# Nanobody substitutions against a GRAM domain-containing protein

The target is a GRAM domain-containing protein from Streptosporangiaceae.

Target sequence: MDEQELAKIFRDTDLVPAPGESVLHKGVANLWAGPEAVGGRLWLTSRVLVFRSHAVNVQTGVWAWPLEEIVSTAPVNTLGIVPNGLEVVLRNGERVRFVVRKRRAWMQAIQHANG

Starting nanobody: QVQLQESGGGLVQAGGSLRLSCAASGSLSDFNVMGWYRQAPGKEREFVAGITVDGDADYADSVKGRFTISRDNAKNTVYLQMNSLKPEDTAVYYCAVIQFVPRGPGSPRARLYVYWGQGTQVTVSS

Predicted complex (target, then binder):
């Protein structure tokens, strides 16, 4: 069951499901890409955070961040006024920002996965 | 498109309370934020309070502890309970919906947009 879902999540990537890998959290999300956002879905597995963009008649984008690259997460107000932002801080200092539902649950899930 | 209808404004004496309501209709995203801004004569519009679909709220420092924002997702309605009102709270209060609006049909790209209501007057007399 998780194996089939992982194959779909990892489609068109170099990622291959590991033995025992499971999906820990998922949901619709927006990924910030400069002055705009990209709508899609976000998945957390026991190894990686993956975002896939929505598309009807255009190329679907896939972004993946292995958990070992993630240092921390924090709530952030989008443009200083929208209190539903989630910031993921990477080891290289890069910050990736999402808009998600129930951002505390996402933060807890990522923290526990890094355990 | 999003349409907003405010109600609940009026005249109140200092120390009193008012409750504002704003119902939203139209195309609301799952990530919308509803909130309140205000504009006093001769001043710029300023943020008062905002609340996410999940109930996370934020407030301007000038109203913390006195104002409480809440929302009813089934009715797409946001409320502002204003207690301990001061003459400095006198302003037109605007309901706002903040959400991403797609650039076009089927596009994964979107920009953040703010929809405004028509405003409701709150006057606090000394």
């Amino acid at each position: 069951m998780d194996e089939q879902e992982l194959a779909k999540i990892f489609r068109d990537t170099d990622l291959v499901p590991a033995p025992g890998e499971s999906v820990l959290h998922k949901g619709v999300a927006n990924l910030w890409a400069g002055p705009e956002a990209v709508g899609g879905r976000l998945w957390l597995t026991s190894r990686v955070l993956v975002f896939r963009s929505h598309a009807v008649n255009v190329q679907t984008g896939v972004w993946a961040w292995p958990l070992e690259e993630i240092v921390s997460t924090a709530p952030v107000n989008t443009l200083g006024i929208v209190p539903n932002g989630l910031e993921v801080v990477l080891r290289n200092g890069e910050r990736v920002r999402f808009v998600v539902r129930k951002r505390r649950a996402w933060m807890q899930a990522i923290q526990h996965a890094n355990g | 498109q999003v349409q907003l209808q405010e109600s609940g404004g009026g005249l109140v004496q200092a120390g009193g309370s008012l409750r504002l309501s704003c119902a939203a209709s139209g195309s609301l995203s799952d990530f919308n934020v509803m909130g309140w801004y205000r504009q006093a004569p001769g001043k710029e519009r300023e943020f008062v309070a905002g609340i996410t679909v999940d109930g996370d709220a934020d407030y301007a420092d000038s109203v913390k502890g006195r104002f409480t924002i809440s929302r009813d997702n089934a009715k797409n309605t946001v409320y502002l309970q204003m207690n301990s009102l001061k003459p400095e709270d006198t302003a037109v209060y605007y309901c706002a919906v903040i959400q991403f609006v797609p650039r076009g049909p089927g596009s994964p790209r979107a920009r953040l947009y703010v929809y405004w209501g028509q405003g409701t007057q709150v006057t606090v007399s000394s």

Every structure and outcome here is a computed prediction, not a measurement.

## Design 1: P108Y, A110T, R111E

In simulations, the P108Y, A110T, R111E variant is predicted to bind less favorably than the starting nanobody, which remains the incumbent. In the binder's CDR3 (numbered sequentially along the chain), Pro108 and Ala110 form backbone hydrogen bonds with target Gly39 and Ala37, while Arg111 makes a salt bridge with target Glu36. Glutamate might repel Glu36, but the variant cannot be placed reliably.

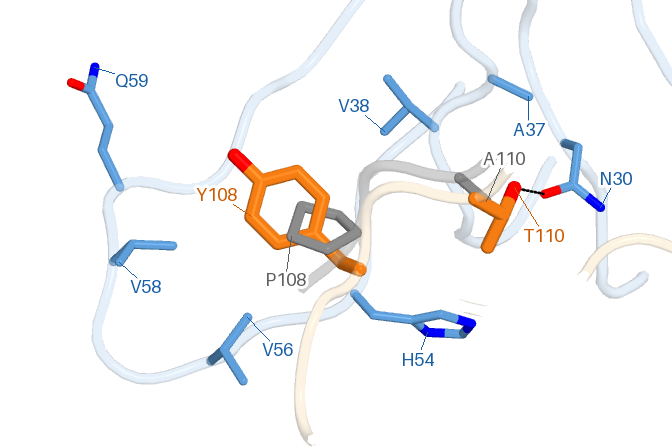
P108Y and A110T near target Ala37, Val38 and Val56, with old side chains gray, new ones orange and target residues blue. The close-ups each come from a single predicted structure, whose polar contacts are dashed; the text follows the consensus of the predictions, so the two can differ.

## Design 2: R111K

R111K seems to hurt predicted binding. Lysine retains the charge that pairs with target Glu36, yet the pose becomes uncertain. In this background, arginine's reach or hydrogen-bonding geometry may matter.

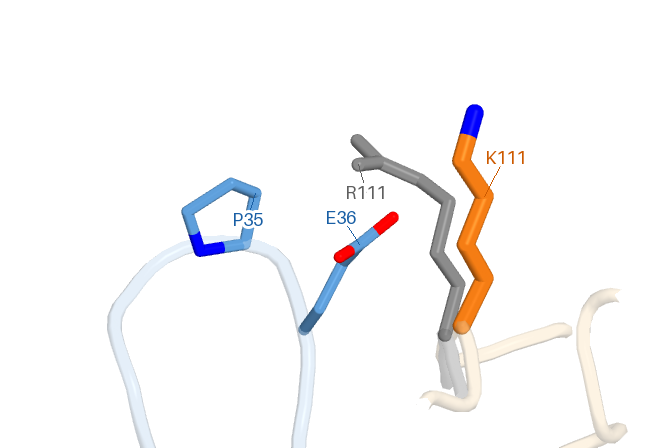
R111K beside target Pro35 and Glu36.

## Design 3: T52L, D54I, D56Q, P108T

With T52L, D54I, D56Q and P108T, the modelled interface binds worse. In the incumbent's CDR2, Thr52 rests on target Pro83 and Asn84, while Asp54 and Asp56 pair with target Arg101 and Arg103. No dependable pose emerges. Removing acids from this basic patch is plausibly costly, though the other substitutions may contribute.

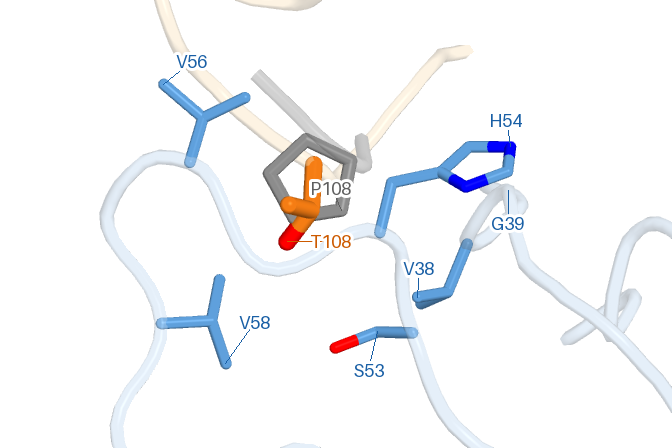
P108T near target Val38, Gly39 and Ser53.

## Design 4: D54N, G106V, R111N

Incorporating D54N, G106V and R111N is expected to reduce affinity. Neutral asparagines cannot reproduce the salt bridges to target Arg101 and Glu36, and valine may constrain CDR3 where Gly106 grazes target Ala55 and Val56. The new contacts are unresolved.

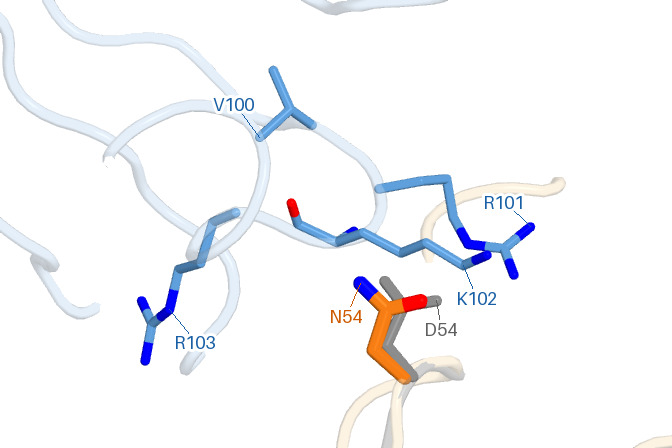
D54N, overlaid on the incumbent's pose, near target Arg101 and Lys102.

## Design 5: V33Y

In the modelled complex, the V33Y variant is predicted to bind less favorably than the incumbent. Val33, in CDR1, sits against target Val82 and Pro83. Tyrosine may be too bulky for this hydrophobic spot, although there is no trustworthy pose to show it.

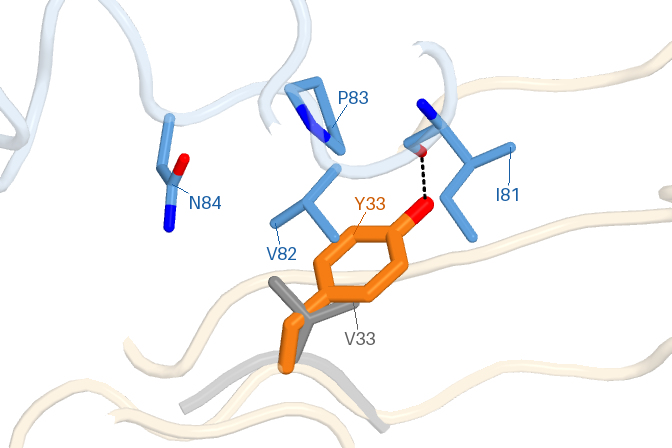
V33Y beside target Val82 and Pro83.

## Design 6: D56Y

D56Y appears to harm modelled binding, and leaves the binder's placement unclear. It removes the CDR2 carboxylate that pairs with target Arg103. As a lone substitution, it suggests that a small acid suits this site better than a large aromatic ring.

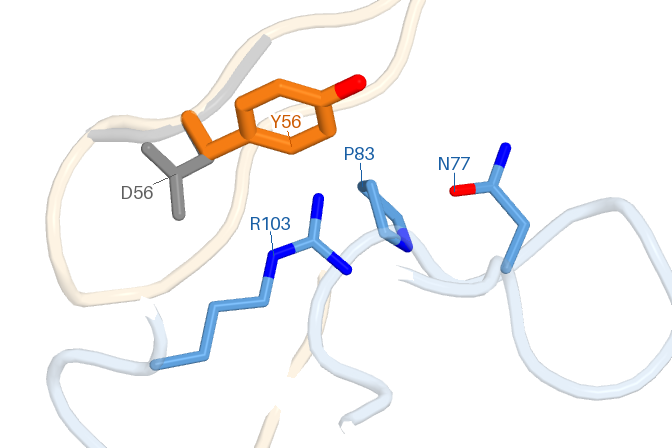
D56Y, overlaid on the incumbent's pose, near target Pro83 and Arg103.

## Design 7: D54E, D58E, I98L, L112E

For the D54E, D58E, I98L, L112E variant, predicted binding is worse. The CDR2 substitutions lengthen the acids that meet target Arg101 and Asn77. In CDR3, Ile98 changes shape against target Val82, and Leu112 gives way to a charge beside target Leu79. Any of these could disturb the fit, and the model settles on no clear arrangement.

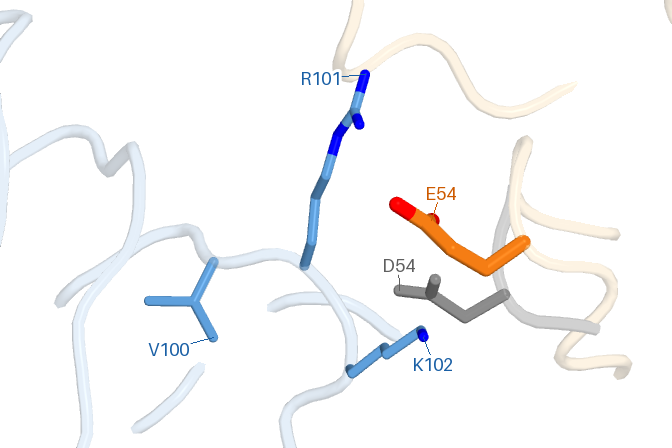
D54E near target Val100, Arg101 and Lys102.

## Design 8: A57T, D58N, G106D, A110Q

Incorporating A57T, D58N, G106D and A110Q is predicted to boost affinity, so this design becomes the incumbent. Binder Gln110 keeps the backbone hydrogen bond to target Ala37 and adds packing against it. Binder Asn58 gives up a hydrogen bond to target Asn77 and only brushes Gly80. Of the other new residues, Asp106 grazes target Val56 and Thr57 makes no lasting contact.

Elsewhere, binder Asp30 and Phe31 gain contacts with target Val28 and Asn30, while binder Arg111 loses its salt bridge. Added packing may outweigh the losses, but no single substitution can be credited.

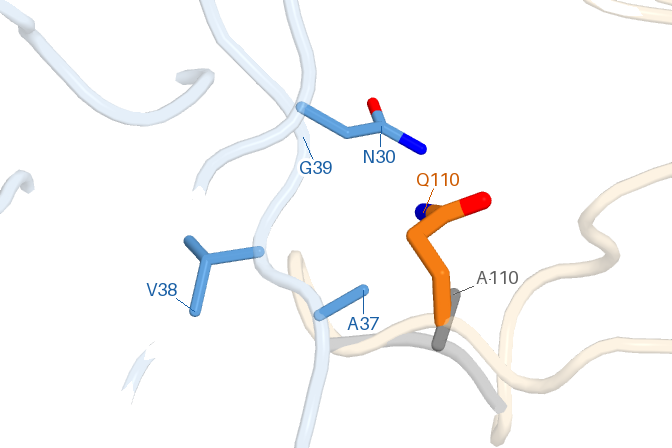
A110Q near target Asn30 and Ala37.

## Design 9: F31Y, I98L, R103K, D106N

In simulations, combining F31Y, I98L, R103K and D106N gives less favorable predicted binding than the new incumbent. Phe31, in CDR1, nestles among target Val28, Ala29, Val99 and Val100, whereas the replaced CDR3 residues touch the target only lightly. A hydroxyl may suit that largely nonpolar site poorly, but the pose is too uncertain to tell.

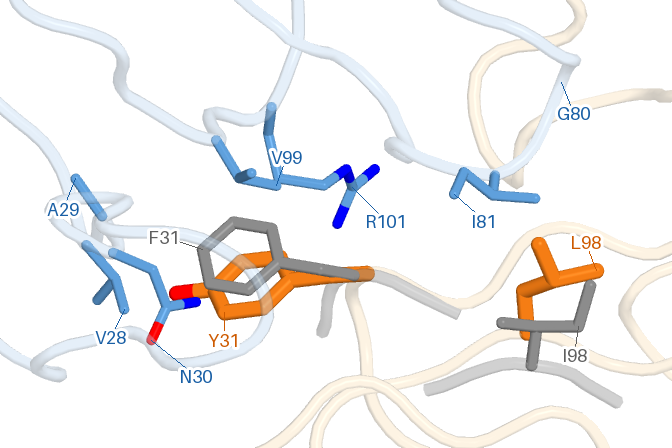
F31Y and I98L with target Val28, Ile81 and Val99.

## Design 10: F31L, N58Q, P108E

Together, F31L, N58Q and P108E seem to hurt computed binding. Binder Leu31 keeps most of phenylalanine's contacts but loses target Asn30. Binder Gln58 reaches target Pro83. Binder Glu108 meets target Val38 and Ala55 and hydrogen-bonds to Ser53, but lacks the backbone bond to Gly39. A salt bridge from binder Arg109 to target Glu36 also disappears. The gains apparently fail to cover the losses.

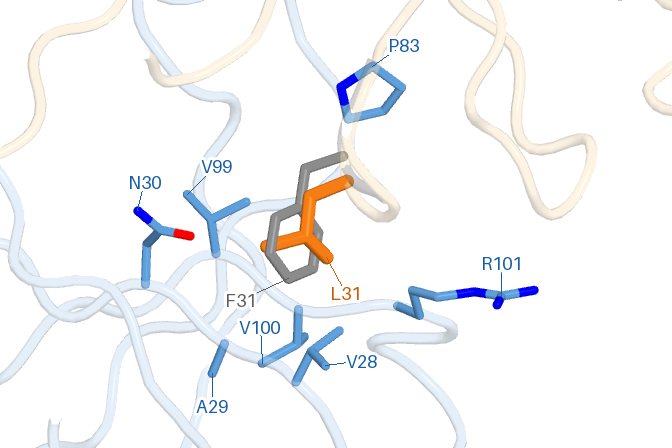
F31L among target Val28, Asn30 and Val99.

## Design 11: G50P, V101I, P105D

With G50P, V101I and P105D, the modelled interface binds far better, and all three are carried forward. In CDR2, Gly50 has no stable contact, whereas Pro50 lays its nonpolar ring against target Ile81 and Pro83. Binder Pro108 also gains target Val38 and Ser53, although the packing of binder Asp30 and Gln110 is lost.

Covering the hydrophobic loop is an appealing explanation. However, Ile101 and Asp105, which like their predecessors make no steady contact, could help by shaping CDR3.

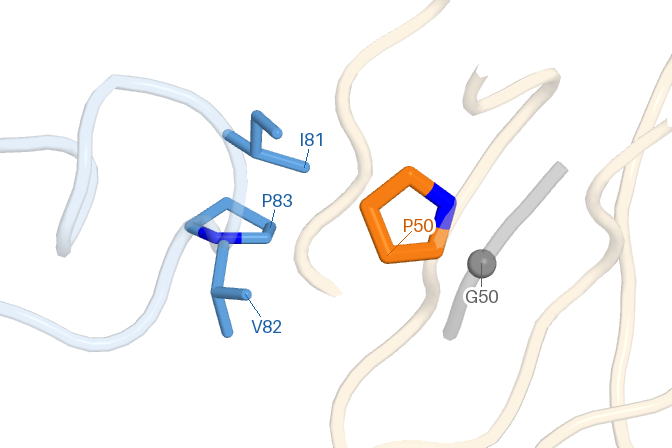
G50P beside target Ile81, Val82 and Pro83.

## Design 12: L112M

Incorporating L112M is expected to raise affinity, making this the incumbent. Binder Leu112 by now lies against target Trp32, and methionine keeps that partner. Its flexible, sulfur-containing chain may fit the indole better, though the contacts alone do not explain the gain.

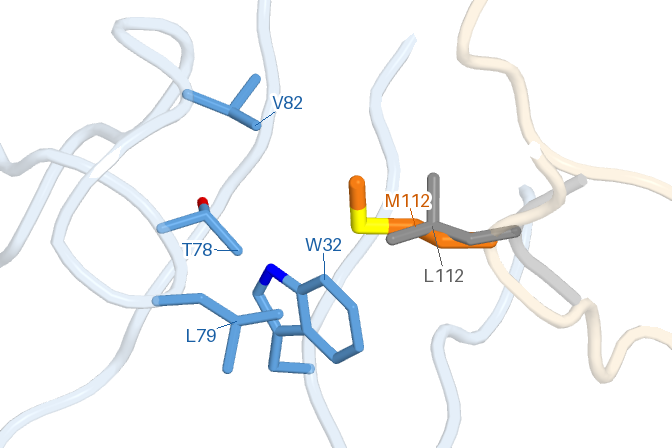
L112M near target Trp32 and Leu79.

## Design 13: P50W, D56I, D106Y

The P50W, D56I, D106Y variant is predicted to bind far less favorably than the incumbent, and has no reliable placement. Tryptophan may overcrowd proline's site on target Ile81 and Pro83, and isoleucine cannot form the salt bridge to target Arg103. Tyrosine adds bulk where binder Asp106 skims target Val56 and Asn57.

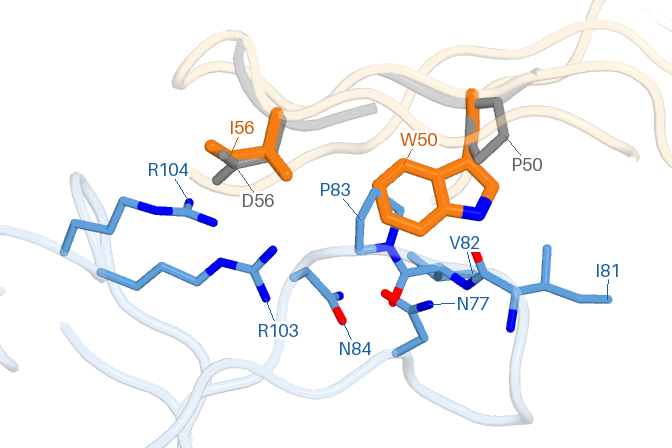
P50W and D56I, overlaid on the incumbent's pose, near target Ile81, Pro83 and Arg103.

## Design 14: D54H, F100V, D106Y

D54H, F100V and D106Y seem to hurt predicted binding severely. Histidine replaces the acid that bonds to target Arg101 and the Lys102 backbone. Valine is probably too small to cover target Asn30, Trp32, Ala37 and Val99 as binder Phe100 does. With the pose unresolved and Tyr106 also present in the binder, the effects cannot be separated.

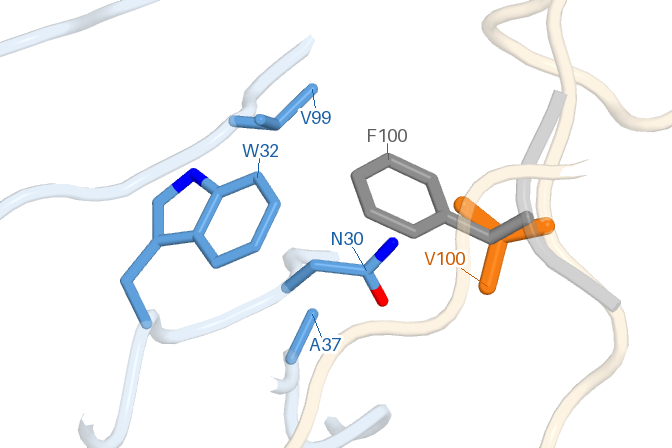
F100V, overlaid on the incumbent's pose, with target Asn30, Trp32, Ala37 and Val99.

## Design 15: V53G, R103G, R109K

For the V53G, R103G, R109K variant, the computed interface binds far worse. The glycines remove binder Val53's packing on target Arg101 and binder Arg103's salt bridge to target Glu36, although Lys109 now pairs with that acid. Despite some new packing elsewhere, binder Phe31 loses target Ala29 and Asn30, and binder Phe100 loses target Trp32. Looser loops may unseat these aromatic anchors.

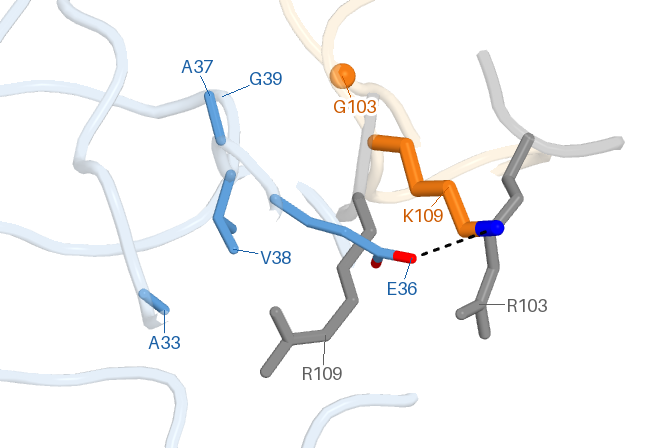
R109K and R103G near target Glu36 and Ala37.

## Design 16: R111H

Incorporating R111H is predicted to leave affinity about the same, so the incumbent stays. Neither side chain holds a steady target contact. The contrast with R111K suggests that this CDR3 position matters mainly while it engages target Glu36.

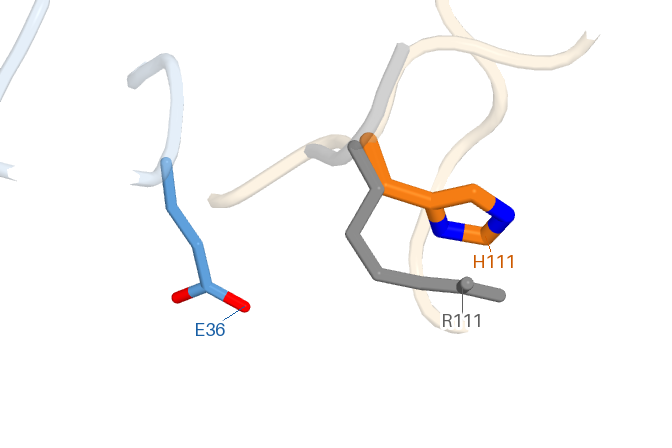
R111H with target Glu36.

## What the target wants

Design 12 is best overall, with far better predicted binding than the start. It carries G50P, A57T, D58N, V101I, P105D, G106D, A110Q and L112M.

Final nanobody: QVQLQESGGGLVQAGGSLRLSCAASGSLSDFNVMGWYRQAPGKEREFVAPITVDGDTNYADSVKGRFTISRDNAKNTVYLQMNSLKPEDTAVYYCAVIQFIPRGDDSPRQRMYVYWGQGTQVTVSS

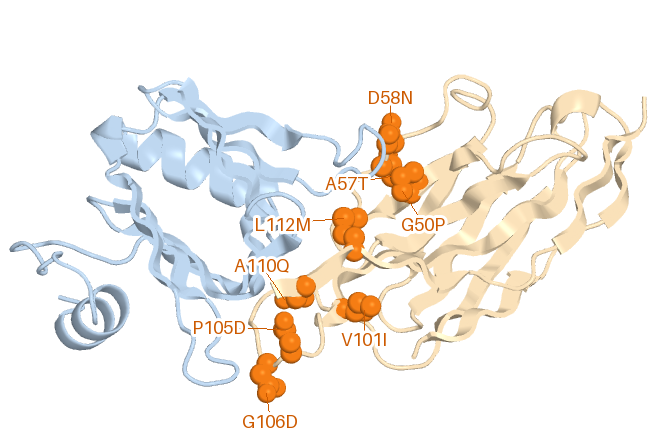
The final complex, with the target pale blue, the binder pale orange and substituted side chains as orange spheres.

The predictions favor phenylalanine at binder positions 31 and 100, on the target surface around Asn30 and Val99, and methionine at 112 against target Trp32. Compact binder residues, Val33, Pro50 and Thr52, suit the target loop from Ile81 to Asn84.

They also favor complementary charges: binder Asp54 and Asp56 facing target Arg101 and Arg103, and the binder's own Arg103 facing target Glu36. Binder Pro108 and Gln110 supply backbone hydrogen bonds to target Gly39 and Ala37.

Bulk at binder position 33 and tyrosine at 56 are disfavored on their own. Combined substitutions further caution against enlarging Pro50, neutralizing Asp54, shrinking either phenylalanine or replacing contacting loop residues with glycine.